# Mutating an antibody Fv against a glyoxalase-like protein

A lysine projects from a strand of the target, a glyoxalase-like domain-containing protein from Actinomycetota, and meets both chains of the starting antibody Fv. Every structure and effect described here is a computed prediction, unconfirmed by experiment.

Target: MDASQITLGSINIEAADPSALSKFWAGVTGGTPSPNDDSVYLPPAGPGGFAMFFQPLTGPRPTRLTIHLDLTVPWQTRSREVDRLISIGATKQWDVLDEHPHVQWTTLADPEGNLFCVAEHPPSS

Starting design: VH: EVKLLESGGGLVQPGGSQKLSCAASGFTFDDYFMSWVRQAPGKGLEWIGEISHLGINTNYTPSLKDKFIISRDNAKNTLYLQMSKVRSEDTALYYCAREGSKGLDYWGQGTTLTVSS VL: DIVMTQAAFSNPVTLGTSASISCRSSKSLVLSDGINSLYWYLQKPGQSPQLLIYQGSNRASGVPDRFSSSGSGTDFTLRISRVEAEDVGVYYCAQYLNNLWTFGGGTKLEIK

Predicted complex (target, then binder):
């Protein structure tokens, strides 16, 4: 039984084009974008999901980010999900395979160059 | 051990078509993107293009996009390069290469395509 | 369209000394996590290319520690300390942004 009641509610992203970027991420998570002025809210697609909020850049884009999303897919579905994400606008950076016994993943960039990972974990046995 | 073996080269007439093959073994083929790279005699490496894990997506060097078609048959662990309307400038050694976490980490020995003049 | 520029020849070097090979990219190769999408390959005479350096400065498996790469953004240098006869060949830098590989023209290492 976990001690914490905290759950992830929303990931907030500054974007050059909040409308276009929100449509990409709607294709990743399955939600429906809800515009609000110059920003876009993307609700969770279902139980256990998270929301996203896309707002205009408030300054120059940083030269380096130290945080990125690490998304999990069911074991043996990574190749299919990655190919699907590329077809909707992601770009592949690299696969990490046969290097770690408990995970393998693909690093992708969204249409604005934000890196994220799609990871799969072998069943425990 | 990872092995890549290209085949299907040889002598072809200008304007003709050719299909090259690359047989892969020693790794889970559909976990990897695959690339074709060529090298004309005495020249450097020229990347032709890549194909995604399941073959849904392809990317090509823009100047070569309409000349080549990359495909893969994951059931046969085989990568293909189809060329059309070949010209003398297409004379080259054609390599297949695996795209791993470290870039193009394994290369075949290549197959030579010679376009007669 | 990213152009990777290399000189066609290095200055000839004496066995056991160091060599440097430069590479310049027309655009920055830095990804949003700070990693440079830069790679180095060696093609020995009569052989297929082999990976030396990946993602800026990491040595591929089996590559001796006398090979190193430095630089960031647009300017990169491959350094070979204690050059050996087996290091003869053509060294290519390459980049992988936007799902397109681009190779430099290659630099031939010469030993005097």

Numbering runs sequentially along each chain. The lysine, target Lys92, is surrounded by heavy Phe33, heavy Glu99, light Tyr96 and light Asn99. Nearby, CDR-H2 lies against the target helix carrying Asp83, and the light chain covers target Trp94. Each round starts from the baseline, the best design so far.

## 1. Light Asn99

With leucine in place of light Asn99, predicted affinity decreases sharply. This CDR-L3 asparagine rests against target Thr91 and hydrogen-bonds to the backbone of target Lys92, while the mutant has no reliable bound arrangement. Leucine is similar in size but lacks the amide, so losing that bond is a plausible cause.

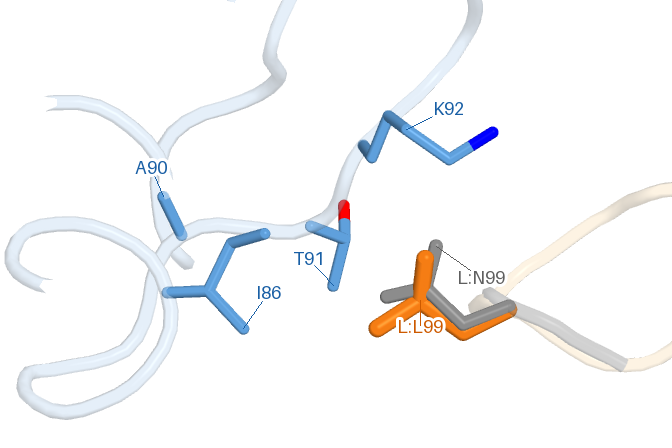
Leucine (orange) in place of light Asn99 (gray), overlaid on the baseline pose, with target Ile86, Ala90, Thr91 and Lys92 in blue. These views use one predicted model apiece and draw its polar contacts as dashes; the discussion ignores those that don't recur across predictions.

## 2. Light Asn99

Tyrosine in place of light Asn99 is predicted to destabilize the complex severely. The mutant cannot be placed with confidence, so its contacts are unknown. Tyrosine can donate a hydrogen bond, but its rigid ring probably holds the hydroxyl too far out to meet the target Lys92 backbone as asparagine does.

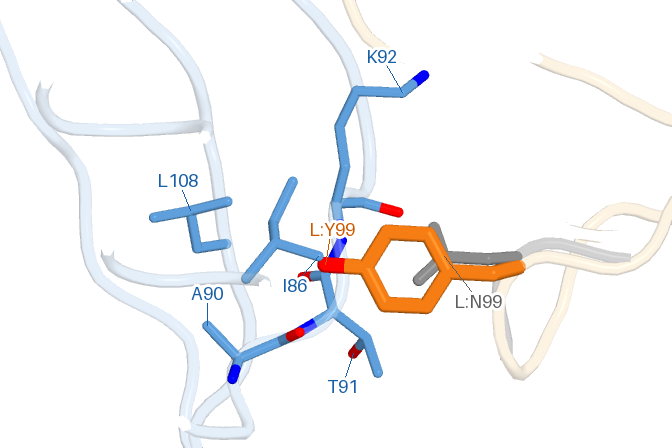
Tyrosine in place of light Asn99, overlaid on the baseline pose near target Ile86, Thr91, Lys92 and Leu108.

## 3. Heavy Ile56

Valine in place of heavy Ile56 leaves predicted affinity about the same. Either side chain at this CDR-H2 position leans on target Asp83, suggesting that isoleucine's extra carbon adds little. Light Asn99 also gains contact with target Lys92, without evident benefit. The baseline keeps isoleucine.

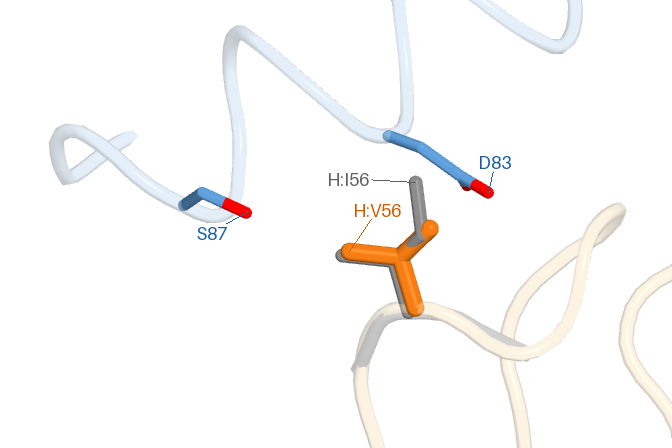
Valine in place of heavy Ile56, beside target Asp83 and Ser87.

## 4. Heavy Phe33

With leucine in place of heavy Phe33, predicted affinity is much lower. The CDR-H1 ring lies against target Ile86 and Lys92, and no dependable pose emerges for the mutant. The smaller leucine may fall short of these neighbors while offering the lysine no polar interaction in exchange.

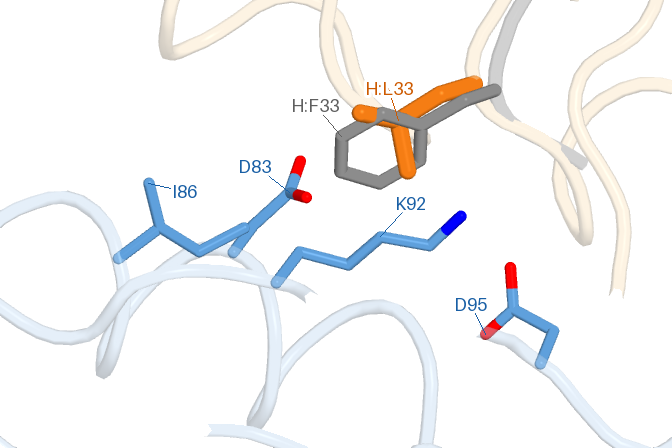
Leucine in place of heavy Phe33, with target Asp83, Ile86, Lys92 and Asp95.

## 5. Heavy Gly100 and light Tyr96

Aspartate in place of heavy Gly100, together with arginine in place of light Tyr96, is predicted to destabilize the complex greatly. In the baseline, the CDR-H3 glycine grazes target Asp95 and the CDR-L3 tyrosine lies along target Lys92. The mutant's placement is uncertain. Each mutation could bring like charges together, but their effects cannot be separated here.

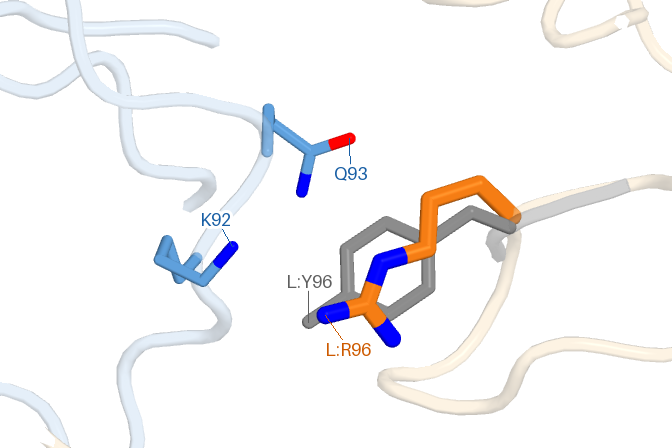
Arginine in place of light Tyr96, overlaid on the baseline pose beside target Lys92 and Gln93.

## 6. Heavy Phe33 and light Tyr96

This round puts tryptophan in place of heavy Phe33 and lysine in place of light Tyr96, and predicted affinity decreases. Tryptophan preserves the contacts with target Ile86 and Lys92, but the new lysine finds no lasting partner.

Heavy Glu99 loses its salt bridge to target Lys92, and light Ile35 leaves target Trp94. Heavy Ser101 trades its backbone bond to target Asp95 for side-chain bonds to the backbones of that residue and target Leu97. Disruption around Lys92 may explain the decline, though either mutation could contribute.

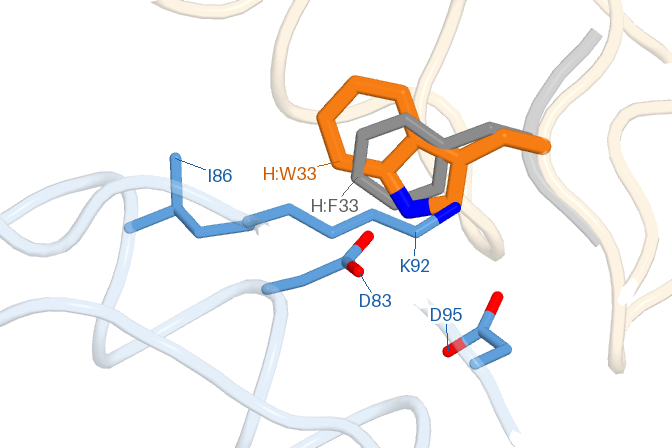
Tryptophan in place of heavy Phe33, with target Asp83, Ile86, Lys92 and Asp95.

## 7. Heavy Glu99

With arginine in place of heavy Glu99, predicted affinity decreases steeply. The CDR-H3 glutamate forms a salt bridge with target Lys92, whereas the mutant yields no trustworthy pose. Reversing the charge probably turns attraction into repulsion.

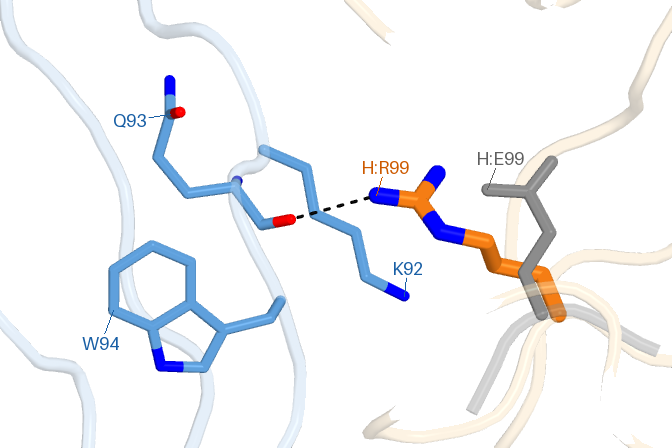
Arginine in place of heavy Glu99, near target Lys92, Gln93 and Trp94.

## 8. Heavy Ser52

Tyrosine in place of heavy Ser52 gives a far lower predicted affinity. The small CDR-H2 serine hydrogen-bonds to target Asp83. How the mutant would sit is unresolved, but a hydroxyl on a bulky ring is unlikely to fit the same space against the helix.

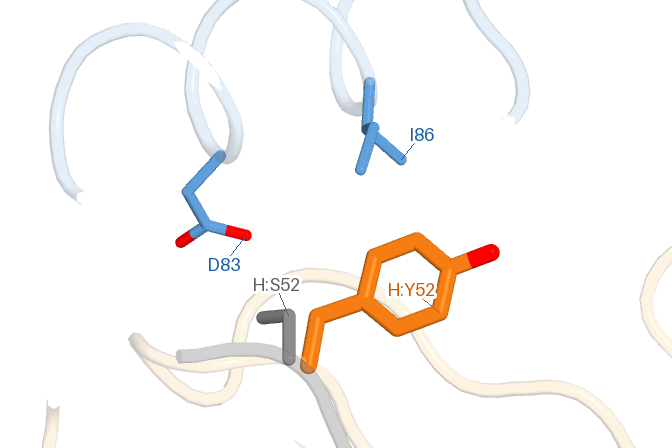
Tyrosine in place of heavy Ser52, beside target Asp83 and Ile86.

## 9. Heavy Ser101 and light Tyr96

Asparagine in place of heavy Ser101, paired with aspartate in place of light Tyr96, is predicted to destabilize the complex. In CDR-H3, asparagine keeps serine's contact with target Val96 and its hydrogen bond to target Glu99. It adds a bond to the target Leu97 backbone, while the backbone bond to target Asp95 gives way to simple packing.

Light Asp96 gives up tyrosine's contact with target Lys92 and only brushes target Gln93. Heavy His53 also loses its bond to target Asp95. This round alone cannot apportion the loss.

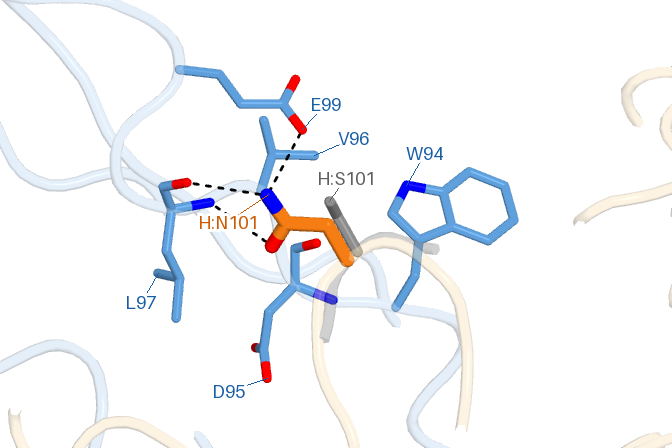
Asparagine in place of heavy Ser101, with target Trp94, Asp95, Val96, Leu97 and Glu99.

## 10. Heavy Phe33

With glutamate in place of heavy Phe33, predicted affinity is essentially unchanged. Contact with target Ile86 disappears, but glutamate still lies against target Lys92 and now forms a salt bridge with it. Heavy Asn57 also reaches target Ser87. The charge pair may repay the lost ring packing, which leucine could not do. Phenylalanine stays in the baseline.

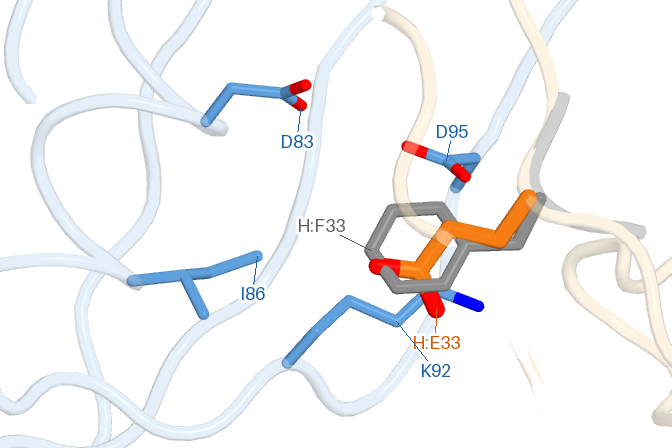
Glutamate in place of heavy Phe33, with target Asp83, Ile86, Lys92 and Asp95.

## 11. Light Tyr96

Aspartate in place of light Tyr96, on its own, makes predicted affinity much lower. Tyrosine's packing against target Lys92 is replaced by a glancing contact with target Gln93, although light Asn99 picks up contact with the lysine. Aspartate seems too short to exploit its favorable charge. The milder loss in round 9 suggests that heavy Asn101 partly cushions this mutation.

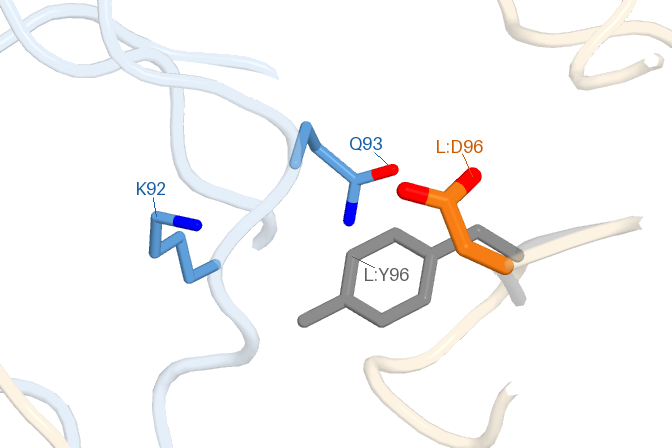
Aspartate in place of light Tyr96, beside target Lys92 and Gln93.

## 12. Heavy Asn57

Threonine in place of heavy Asn57 has no clear effect on predicted affinity. This CDR-H2 position loses its hydrogen bond to the target Asp83 backbone, keeps touching Ile86 and gains Ser87 on the same helix. Heavy Ser101 rearranges its bonds as in round 6. The gains and losses apparently balance, and the starting design remains the baseline.

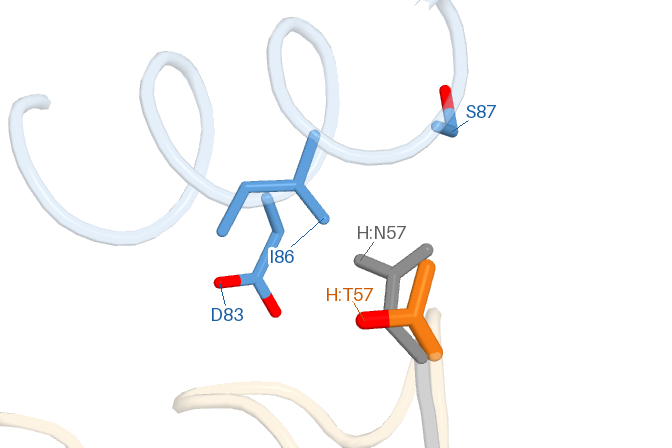
Threonine in place of heavy Asn57, with target Asp83, Ile86 and Ser87.

## 13. Heavy Tyr32 and heavy His53

With aspartate in place of heavy Tyr32 and asparagine in place of heavy His53, predicted affinity decreases greatly. The CDR-H1 tyrosine covers target Leu97. The CDR-H2 histidine sits against target Ser79, Val82 and Asp83 and hydrogen-bonds to Asp83 and Asp95. The mutant has no convincing pose. Both replacements remove a ring and probably sacrifice packing, but neither is tested alone.

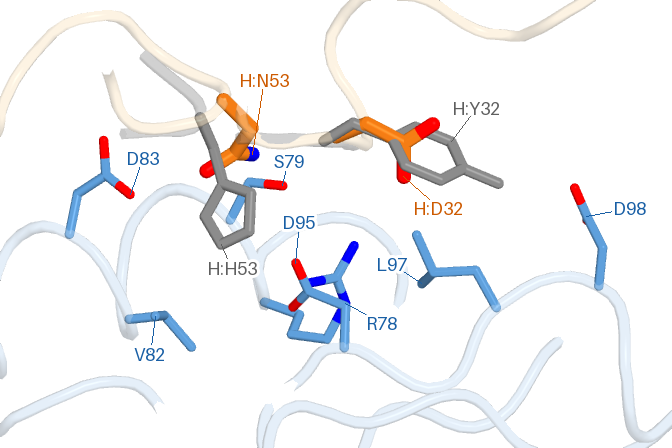
Aspartate in place of heavy Tyr32 and asparagine in place of heavy His53, overlaid on the baseline pose near target Ser79, Val82, Asp83, Asp95 and Leu97.

## 14. Heavy Phe33 and light Asn99

Tryptophan in place of heavy Phe33, with phenylalanine in place of light Asn99, is predicted to destabilize the complex strongly. Both original residues touch target Lys92, and the mutant's contacts cannot be read reliably. Phenylalanine cannot supply asparagine's hydrogen bond, which fits rounds 1 and 2, though tryptophan may share the cost.

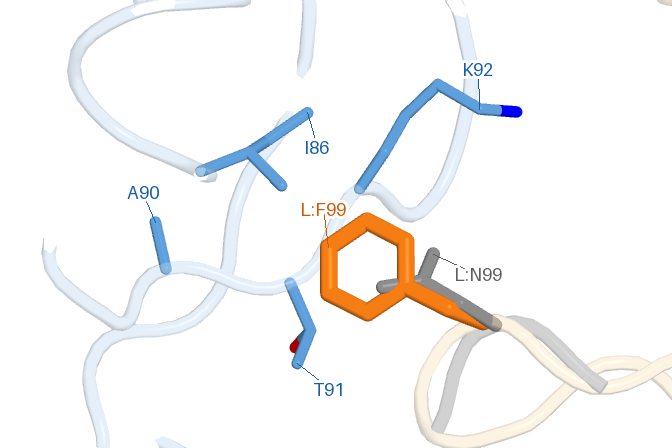
Phenylalanine in place of light Asn99, overlaid on the baseline pose near target Ile86, Ala90, Thr91 and Lys92.

## 15. Heavy Lys102 and light Asn99

With arginine in place of heavy Lys102 and glutamine in place of light Asn99, predicted affinity increases. The CDR-H3 lysine scarcely reaches target Glu99, whereas arginine forms a salt bridge with it. Glutamine retains the contact with target Thr91 and the bond to the Lys92 backbone, and adds packing against target Ile86 and Lys92.

Each mutation keeps the original charge or polar group and extends its reach, so either or both may account for the gain. Both are carried into the new baseline.

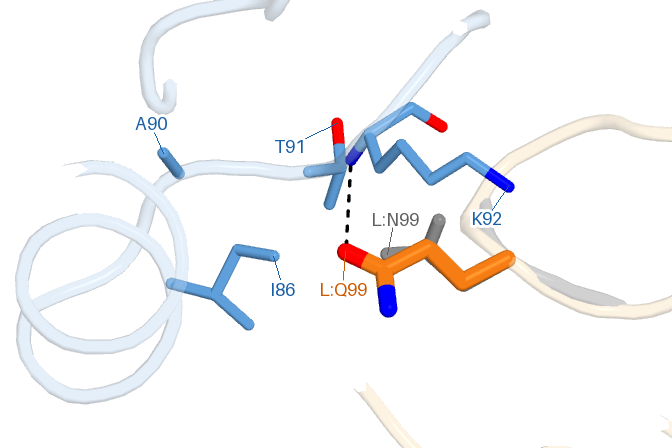
Glutamine in place of light Asn99, with target Ile86, Ala90, Thr91 and Lys92.

## 16. Heavy His53

Tyrosine in place of heavy His53 is predicted to stabilize the complex. In the current baseline, histidine hydrogen-bonds to target Arg78, Asp83 and Asp95. Tyrosine keeps the bonds to Arg78 and Asp95, adds one to target Thr106, and still rests on target Ser79 and Val82. It stops bonding to Asp83 but packs against both aspartates.

Heavy Asn57 gains a bond to the target Asp83 side chain, while heavy Asp30 and Leu54 lose touch with target Ser79. The longer aromatic side chain plausibly spans helix and strands better, and it joins the baseline.

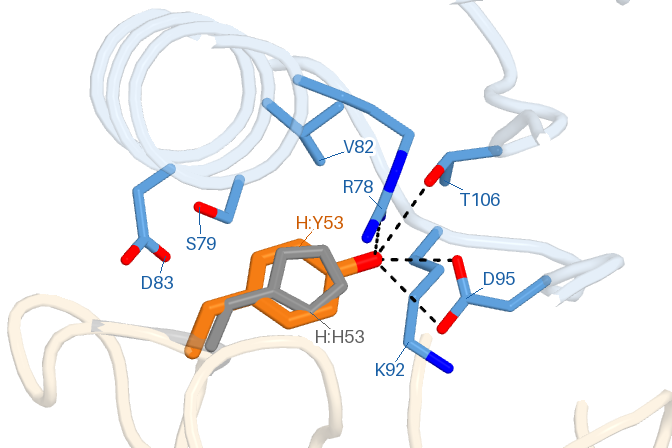
Tyrosine in place of heavy His53, among target Arg78, Ser79, Val82, Asp83, Asp95 and Thr106.

## The resulting design

The best design carries heavy Tyr53, heavy Arg102 and light Gln99, and its predicted affinity is much higher than that of the start.

Final design: VH: EVKLLESGGGLVQPGGSQKLSCAASGFTFDDYFMSWVRQAPGKGLEWIGEISYLGINTNYTPSLKDKFIISRDNAKNTLYLQMSKVRSEDTALYYCAREGSRGLDYWGQGTTLTVSS VL: DIVMTQAAFSNPVTLGTSASISCRSSKSLVLSDGINSLYWYLQKPGQSPQLLIYQGSNRASGVPDRFSSSGSGTDFTLRISRVEAEDVGVYYCAQYLNQLWTFGGGTKLEIK

Its interface is modelled with confidence, although some contacts from round 15 do not persist. Heavy Arg102 now pairs its backbone with that of target Asp95 and no longer shows the salt bridge, and light Gln99 no longer rests on target Ile86.

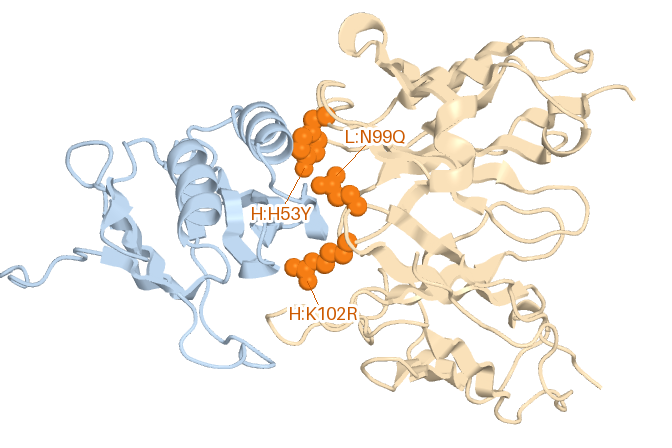
The whole final complex, with the target pale blue, the binder pale orange and the side chains that differ from the start as orange spheres.

## What this target wants

The predictions favor a binder that encloses target Lys92, with an acid at heavy 99, tyrosine at light 96 and an amide at light 99 that bonds to the lysine's backbone. Heavy 33 does about equally well with phenylalanine for packing or glutamate for a salt bridge.

At the target helix, they favor a small hydroxyl at heavy 52 for Asp83, and tyrosine at heavy 53 to reach across to target Asp95 and Thr106. Heavy 56 and 57 tolerate modest changes. Arginine at heavy 102 and glutamine at light 99 are supported only as a pair, and the light-chain residues covering target Trp94 remain untested.

The predictions argue against positive charge beside target Lys92, leucine or aromatic rings at light 99, and bulk at heavy 52. They also disfavor exchanging an interface ring for a shorter side chain that makes no compensating interaction.